The surface covered by the binder combined helix, strand and long stretches of loop, with exposed hydrophobic side chains set among many charged ones. It belonged to a Uma2 family endonuclease from Selenomonadaceae, and the binder was a nanobody. All structures and binding outcomes described here came from computation, and none was measured.

Target sequence: MDNPSYKDFNEYSYEIINGKIYAMTQPNIQHIRITKNIFRQFDRYLDDKPCEAFSDSLAVFYDETNRKNYVIPDVMIICNRNIIRFNGAYGSPDLIVEVLSSSTAQNDRTLKKDIYEKIGVKEYWIVDINNRLVEVYLNKDGRFETDRFYLYLTDEEIAENDLLPADDRNKVDYEDCIKVSLYDDLYVKLKDIFNNVY

Starting nanobody: QVQLVESGGGLVQPGGSLRLSCVASGFTFRKYFMNWFRQAPGKEREFVAGVLPGGRRTYYADSVKGRFTVSRDDAKNTVYLQMNSLKPEDTGVYYCKRQGKRRADDLWGQGTQVTVSS

The two are predicted to dock like this:
Amino acid sequence: MDNPSYKDFNEYSYEIINGKIYAMTQPNIQHIRITKNIFRQFDRYLDDKPCEAFSDSLAVFYDETNRKNYVIPDVMIICNRNIIRFNGAYGSPDLIVEVLSSSTAQNDRTLKKDIYEKIGVKEYWIVDINNRLVEVYLNKDGRFETDRFYLYLTDEEIAENDLLPADDRNKVDYEDCIKVSLYDDLYVKLKDIFNNVY
Amino acid sequence: QVQLVESGGGLVQPGGSLRLSCVASGFTFRKYFMNWFRQAPGKEREFVAGVLPGGRRTYYADSVKGRFTVSRDDAKNTVYLQMNSLKPEDTGVYYCKRQGKRRADDLWGQGTQVTVSS
């Protein structure tokens, strides 16, 4: 029986979605930093908990009818440890984060979103680097609904707001944290997501 | 008085066009992410399009991408939705939304009806 080898999973440069091959863009430094920044906040919080965070390179074999189909999310949280195997996860993560690149943006908002919705992913984040924006979708009764859009303001943008007359200031209207639905007290700060991202 | 007022809805045939407007008052409009949502009969309200502060970026639901264009005029405190190649499935009440810090702080307009039928 010819199973994918350990080497094959460590060298992934593509995904197979519904039988089609999709090339993965080589990540730039900002993509890598955002991925690391998000993973670090999940991993630290989950250290003493049953759920486990993963970043990069863990294949998710999401399709029970065709185990050749897989995705490689940028960051994820898996609470059902029974799906974790030596060569990847076989089933649905609880939370997935995709960090946009120029070549993947459409798939992340369309094809992958539909897949994650159907397999039961509870929470899905799309991180838009250029706009310093995080889109959060929550799965309600088998359908993703937009929970919130989160816009990060830089210190310079906040300082410009502070120079405005008091009636024109609007600092209270910007979110500074994302509440992760899996836990009552897991908050991820936007400034930490976008740390060292210009 | 903090409010959003939509206009421009109406009855149109399939393939037609409409332009919706949403005029904001009572807050610092230019600093907000402004969105359009819609609600078809018997369905939940769904995201349609959004535009970031200063017009830096626009977002679209997949069902409207390529047919709808969202824009804003910060001098007029107005957000627009240009709807082209309209389909019967675009029928619904269209709402303008300002996203607040919390969900309870979101500001919604009263909506404008769009009906696409022959």

Residues were numbered sequentially along each chain, without an antibody scheme. Each candidate was made from the running best, initially the starting nanobody, and compared with it.

Candidate 1 changed Tyr32 to Asn in CDR1 and Arg56 to Tyr in CDR2. The old residues had only grazed target Asp173 and Glu157, respectively. Predicted affinity fell. No reliable pose emerged to explain why, although removing a positive charge near a glutamate may have contributed.

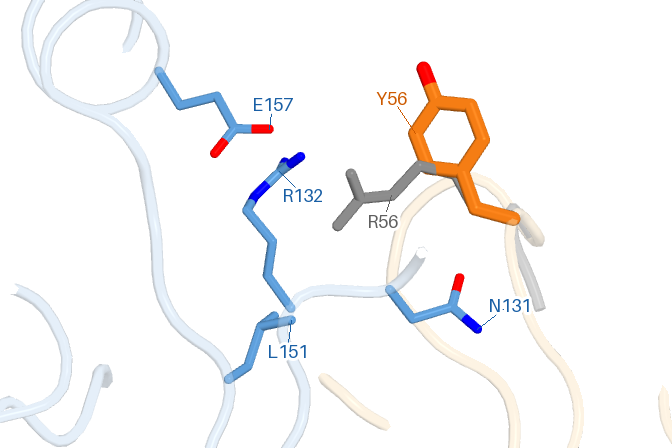
Arg56 to Tyr, overlaid on the earlier pose, with the old side chain gray, the new one orange, and target Asn131, Arg132, Leu151 and Glu157 blue. The close-ups each come from a single predicted structure, whose polar contacts are dashed; the discussion ignores those that don't recur across predictions.

Candidate 2 combined Lys31 to Ser and Phe33 to Tyr in CDR1 with Gln99 to Leu and Lys101 to Val in CDR3. In that order, the originals had rested against target Asn170, Phe149, Arg148 and Asp173, and Gln99 had also hydrogen-bonded to the Phe149 backbone. This was a far poorer predicted binder. It could not be placed with confidence, so the blame stayed unassigned, though leucine could not have supplied glutamine's side-chain bond.

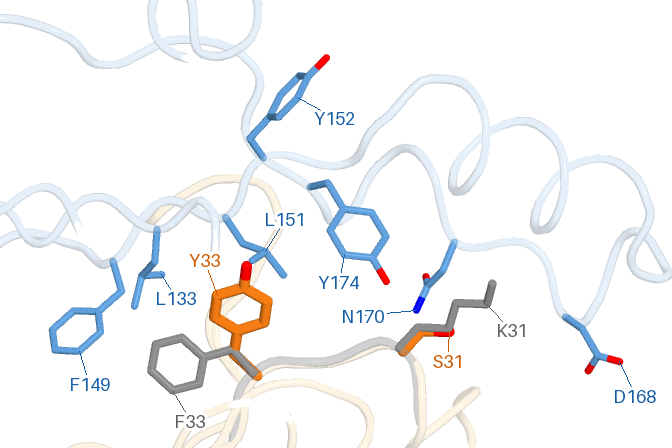
Lys31 to Ser and Phe33 to Tyr, overlaid on the earlier pose near target Phe149, Leu151 and Asn170.

Candidate 3 changed Pro53 to Phe in CDR2, where proline had made no lasting contact. Predicted binding was improved, and this became the running best. The ring lay against target Leu153 and Asn161, probably covering surface that proline could not reach, while binder Lys31 left target Asn170.

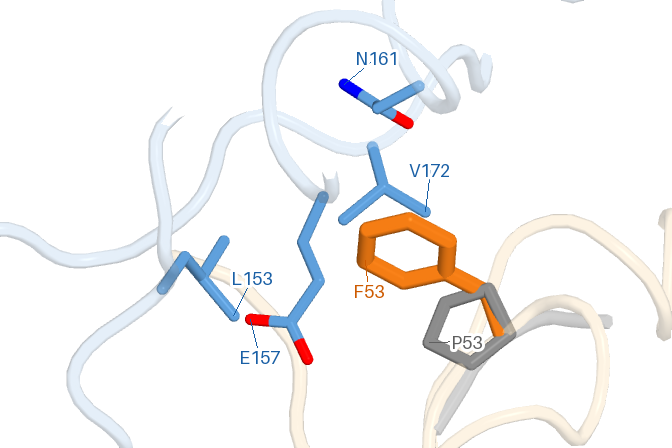
Pro53 to Phe near target Leu153 and Asn161, with the old binder overlaid on the new pose.

Candidate 4 paired Thr28 to Ile in CDR1 with Gln99 to Phe. Threonine had touched target Asp168, while glutamine had met target Arg148 and Phe149 and bonded to the latter's backbone. The pair was predicted to be damaging. Ile28 found no steady partner, and Phe99 kept the packing without the hydrogen bond, suggesting that bulk was a poor substitute for a well-placed amide.

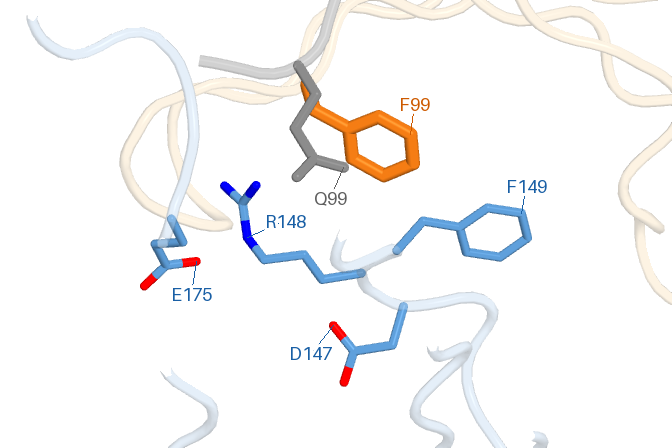
Gln99 to Phe beside target Arg148 and Phe149.

Candidate 5 carried Tyr59 to Met in CDR2 and Arg103 to Tyr in CDR3. Tyr59 had covered target Asn131, Leu133 and Leu151, and Arg103 had formed a salt bridge with target Asp147. Predicted binding was reduced. Met59 retained target Asn131 and Leu151, and Tyr103 leaned on target Arg148. Losing the salt bridge was a plausible cost, though other contacts also changed.

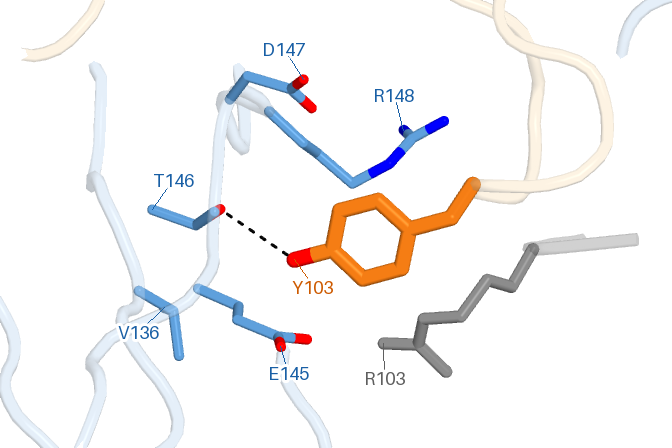
Arg103 to Tyr near target Glu145, Asp147 and Arg148.

Candidate 6 introduced Thr28 to Asn, Tyr32 to Lys, Phe53 to His and Lys101 to Val. Thr28 had touched target Asp168, and Phe53 target Leu153 and Asn161. Tyr32 had lacked a steady partner, and Lys101 had merely brushed target Arg148, Asp173 and Glu175. Predicted affinity rose, and all four mutations were kept.

Lys32 formed a salt bridge with target Asp173. Asn28 hydrogen-bonded to the target backbone at Pro165, His53 to target Asn161 and the Glu157 backbone, and the Val101 backbone to target Arg148. Binder Lys31 also gained bonds to target Asn161 and Leu164. This polar network probably accounted for the gain, but no single mutation could be credited.

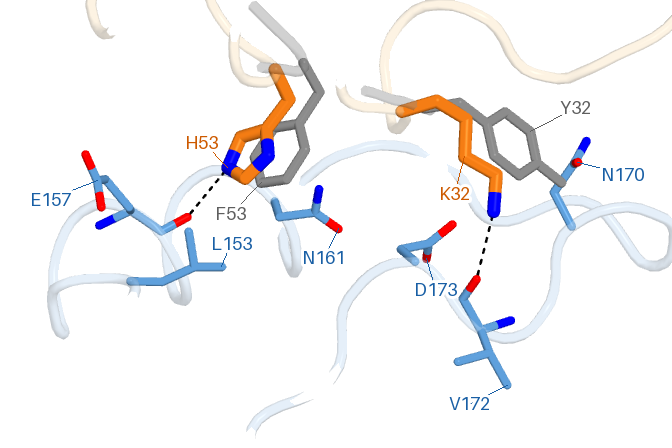
Phe53 to His and Tyr32 to Lys with target Glu157, Asn161 and Asp173.

Candidate 7 changed Gly26 to Ala, Arg57 to Lys, Gln99 to Arg and Asp106 to Glu, spanning all three CDRs. Gly26 had no stable contact, but Arg57 had paired with target Glu157, touched Arg132 and bonded to the backbone at Asn131 and Tyr152. Gln99 had engaged target Arg148 and Phe149, and Asp106 had formed a salt bridge with that arginine. Predicted affinity fell sharply, leaving no dependable pose. Perhaps Arg99 repelled target Arg148, or the swaps that preserved charge spoiled the geometry.

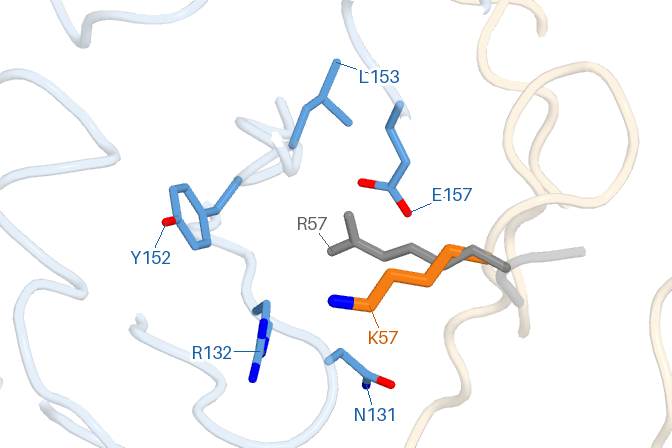
Arg57 to Lys, overlaid on the earlier pose near target Asn131, Tyr152 and Glu157.

Candidate 8 changed Gly26 to Tyr and Arg30 to Phe in CDR1. Glycine had no regular partner, and arginine had just reached target Leu164. The pair was expected to reduce affinity greatly. No trustworthy pose resulted, and the sparse original contacts did not explain the loss.

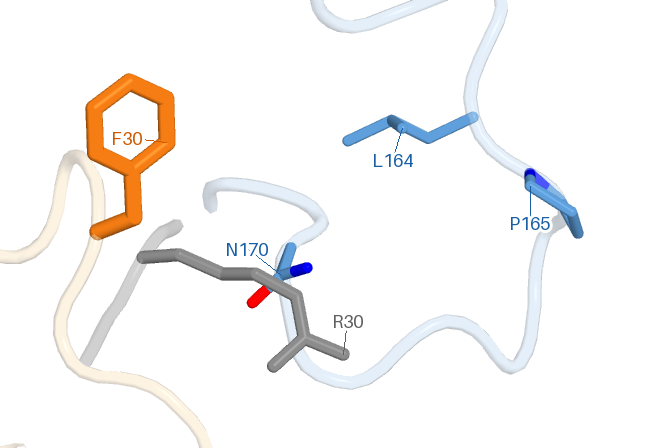
Arg30 to Phe near target Leu164, Pro165 and Asn170.

Candidate 9 changed Ala104 to Glu at a CDR3 position without sustained target contact. The mutation was predicted to be tolerated, with binding about unchanged, and was not carried forward. Glutamate found no partner either, which probably explained why the added charge mattered little.

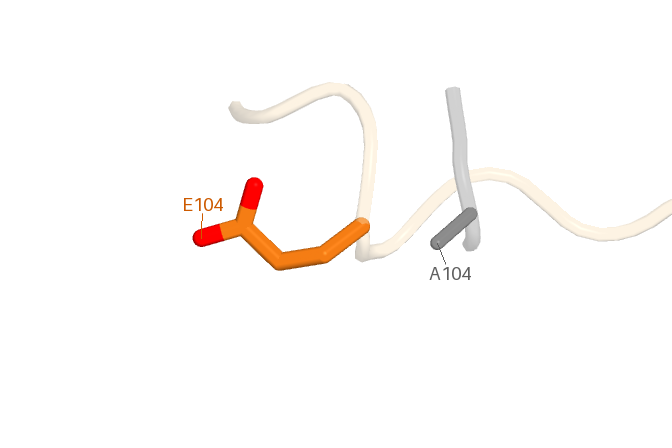
Ala104 to Glu, with no target residue close enough to be drawn.

Candidate 10 combined Phe33 to Leu with Tyr59 to Leu. Both rings had touched target Leu151, and the tyrosine also target Asn131. This was a better predicted binder and became the running best. The leucines preserved those contacts and each added target Phe149, suggesting that compact aliphatic side chains fitted this hydrophobic patch better than the two rings.

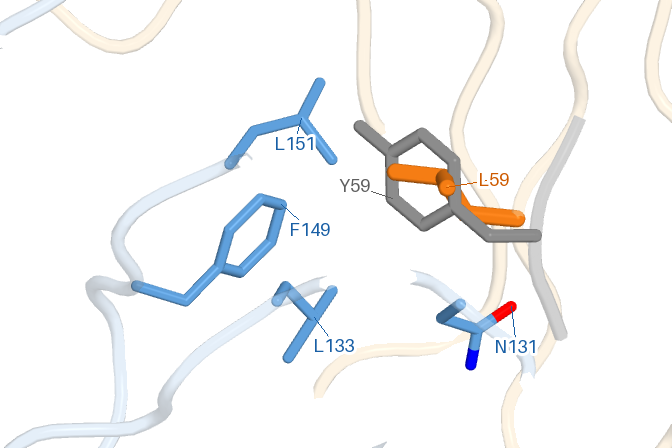
Tyr59 to Leu among target Asn131, Leu133, Phe149 and Leu151.

Candidate 11 changed Phe27 to Arg in CDR1, where the ring had only skimmed target Asp167. Predicted binding was greatly reduced. Arg27 made no steady contact, the pose moved, and binder Asn28, Asn35 and Phe37 lost contacts with target Pro165, Phe149 and Asp147, respectively. Phe27 may have supported the shape of CDR1 from within.

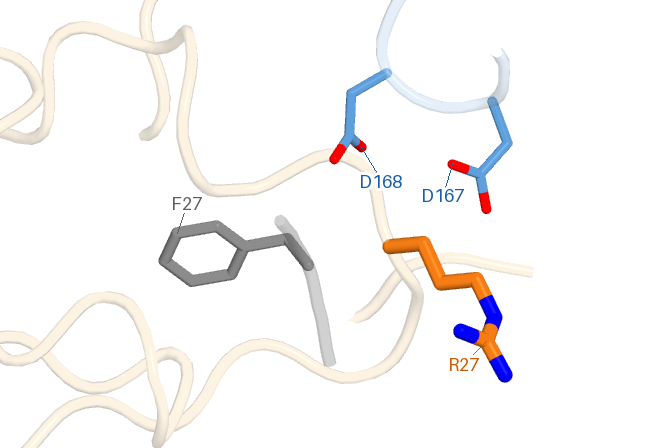
Phe27 to Arg near target Asp167 and Asp168.

Candidate 12 reverted Leu59 to Tyr, where leucine had contacted target Asn131, Phe149 and Leu151. Predicted affinity fell. Tyrosine reached the same residues, but binder Leu33 lost its hold on target Phe149 and Leu151, as if crowded out. This isolated a benefit of Leu59, at least alongside Leu33.

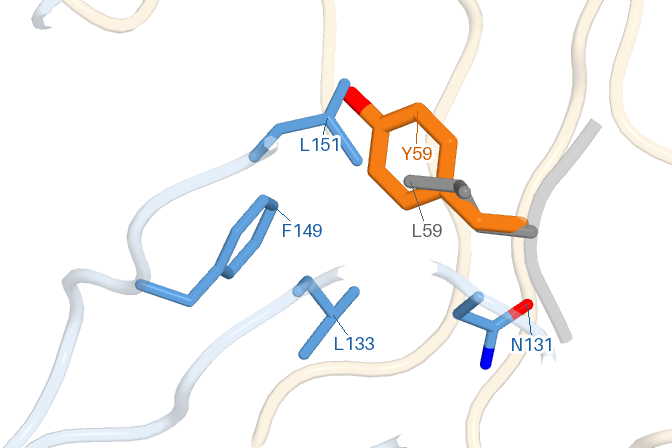
Leu59 to Tyr among target Asn131, Leu133, Phe149 and Leu151.

Candidate 13 carried Lys31 to Ile, Lys32 to Tyr, Leu59 to Tyr and Arg103 to Ser. Lys31 had bonded to target Asn161 and Leu164, and Leu59 had sat on the hydrophobic patch. Salt bridges had joined Lys32 to target Asp173, and Arg103 to target Glu145 and Asp147. The set was predicted to be severely damaging. In a shifted pose, Ile31 met target Asp168 and Asn170, Tyr59 kept only target Leu151, Tyr32 made glancing contact, and Ser103 had no steady partner. Removing three positive charges from a binder facing acidic loops probably contributed.

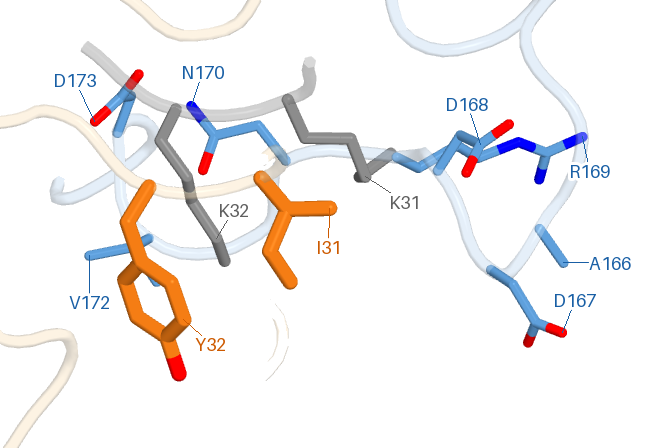
Lys31 to Ile and Lys32 to Tyr near target Asp168, Asn170 and Asp173.

Candidate 14 changed Leu52 to Ile in CDR2, where leucine had nestled against target Leu153 and Glu157. The result was a far poorer predicted binder. Isoleucine touched target Leu153 and Tyr174, while binder Asn28 and Lys31 lost bonds to target Pro165 and Asn161. Branching closer to the backbone may have altered the fit enough to disturb neighboring CDR1.

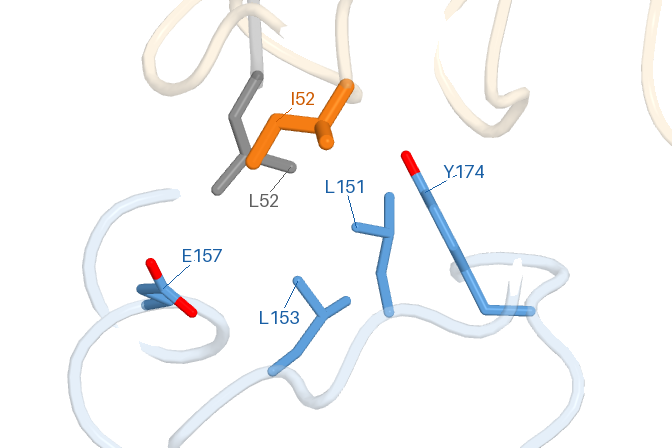
Leu52 to Ile beside target Leu153, Glu157 and Tyr174.

Candidate 15 combined Lys31 to Ile and His53 to Ala with Asp105 to Ser and Asp106 to Ser in CDR3. Lys31 and His53 had shared target Asn161 and bonded to nearby backbone, Asp105 had grazed target Lys171, and Asp106 had paired with target Arg148. Predicted affinity fell steeply. The binder shifted, bringing Ile31 to target Asp168, Lys171 and Asp173, and Ala53 to target Val172, while the serines made little or no contact. The lost hydrogen bonds and salt bridge were likely causes, but could not be separated.

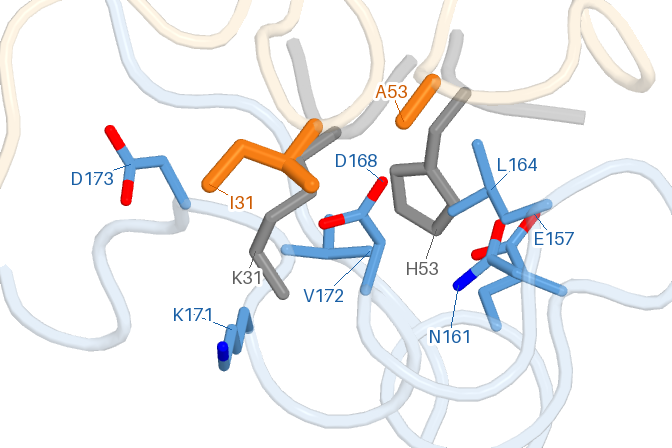
Lys31 to Ile and His53 to Ala near target Asn161, Asp168 and Val172.

Candidate 10 was the best overall, a far better predicted binder than the start, with a confidently modelled interface. It carried Thr28 to Asn, Tyr32 to Lys, Phe33 to Leu, Pro53 to His, Tyr59 to Leu and Lys101 to Val.

Final sequence: QVQLVESGGGLVQPGGSLRLSCVASGFNFRKKLMNWFRQAPGKEREFVAGVLHGGRRTLYADSVKGRFTVSRDDAKNTVYLQMNSLKPEDTGVYYCKRQGVRRADDLWGQGTQVTVSS

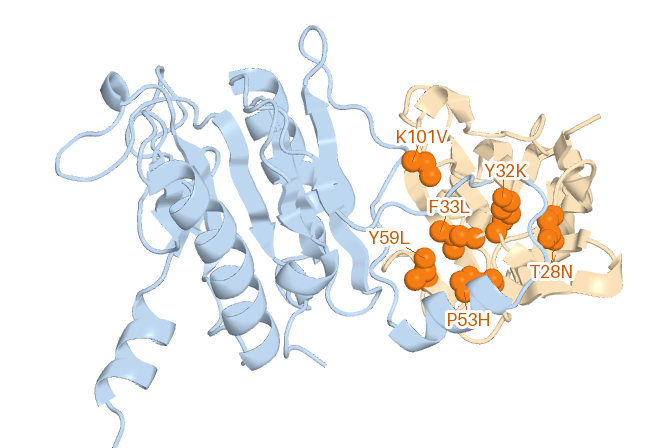
The final complex, with the target pale blue, the binder pale orange and side chains that differ from the start as orange spheres.

Against this target, the predictions favored compact hydrophobic packing supported by precise polar contacts. Binder Leu33 and Leu59 suited the target's Phe149 and Leu151 patch, and Leu52 suited target Leu153. Hydrogen-bonding side chains at binder Asn28, Lys31, His53, Arg57 and Gln99 engaged exposed target backbone. Charges were matched locally, with binder Lys32, Arg57 and Arg103 facing acidic residues and Asp106 facing target Arg148, although these were only varied in combination with other positions.

The predictions disfavored sets of mutations that stripped out those bonds and salt bridges. They also argued against tyrosine at binder position 59 alongside Leu33, isoleucine at 52, and arginine in place of Phe27, a residue that mattered even though it scarcely met the target.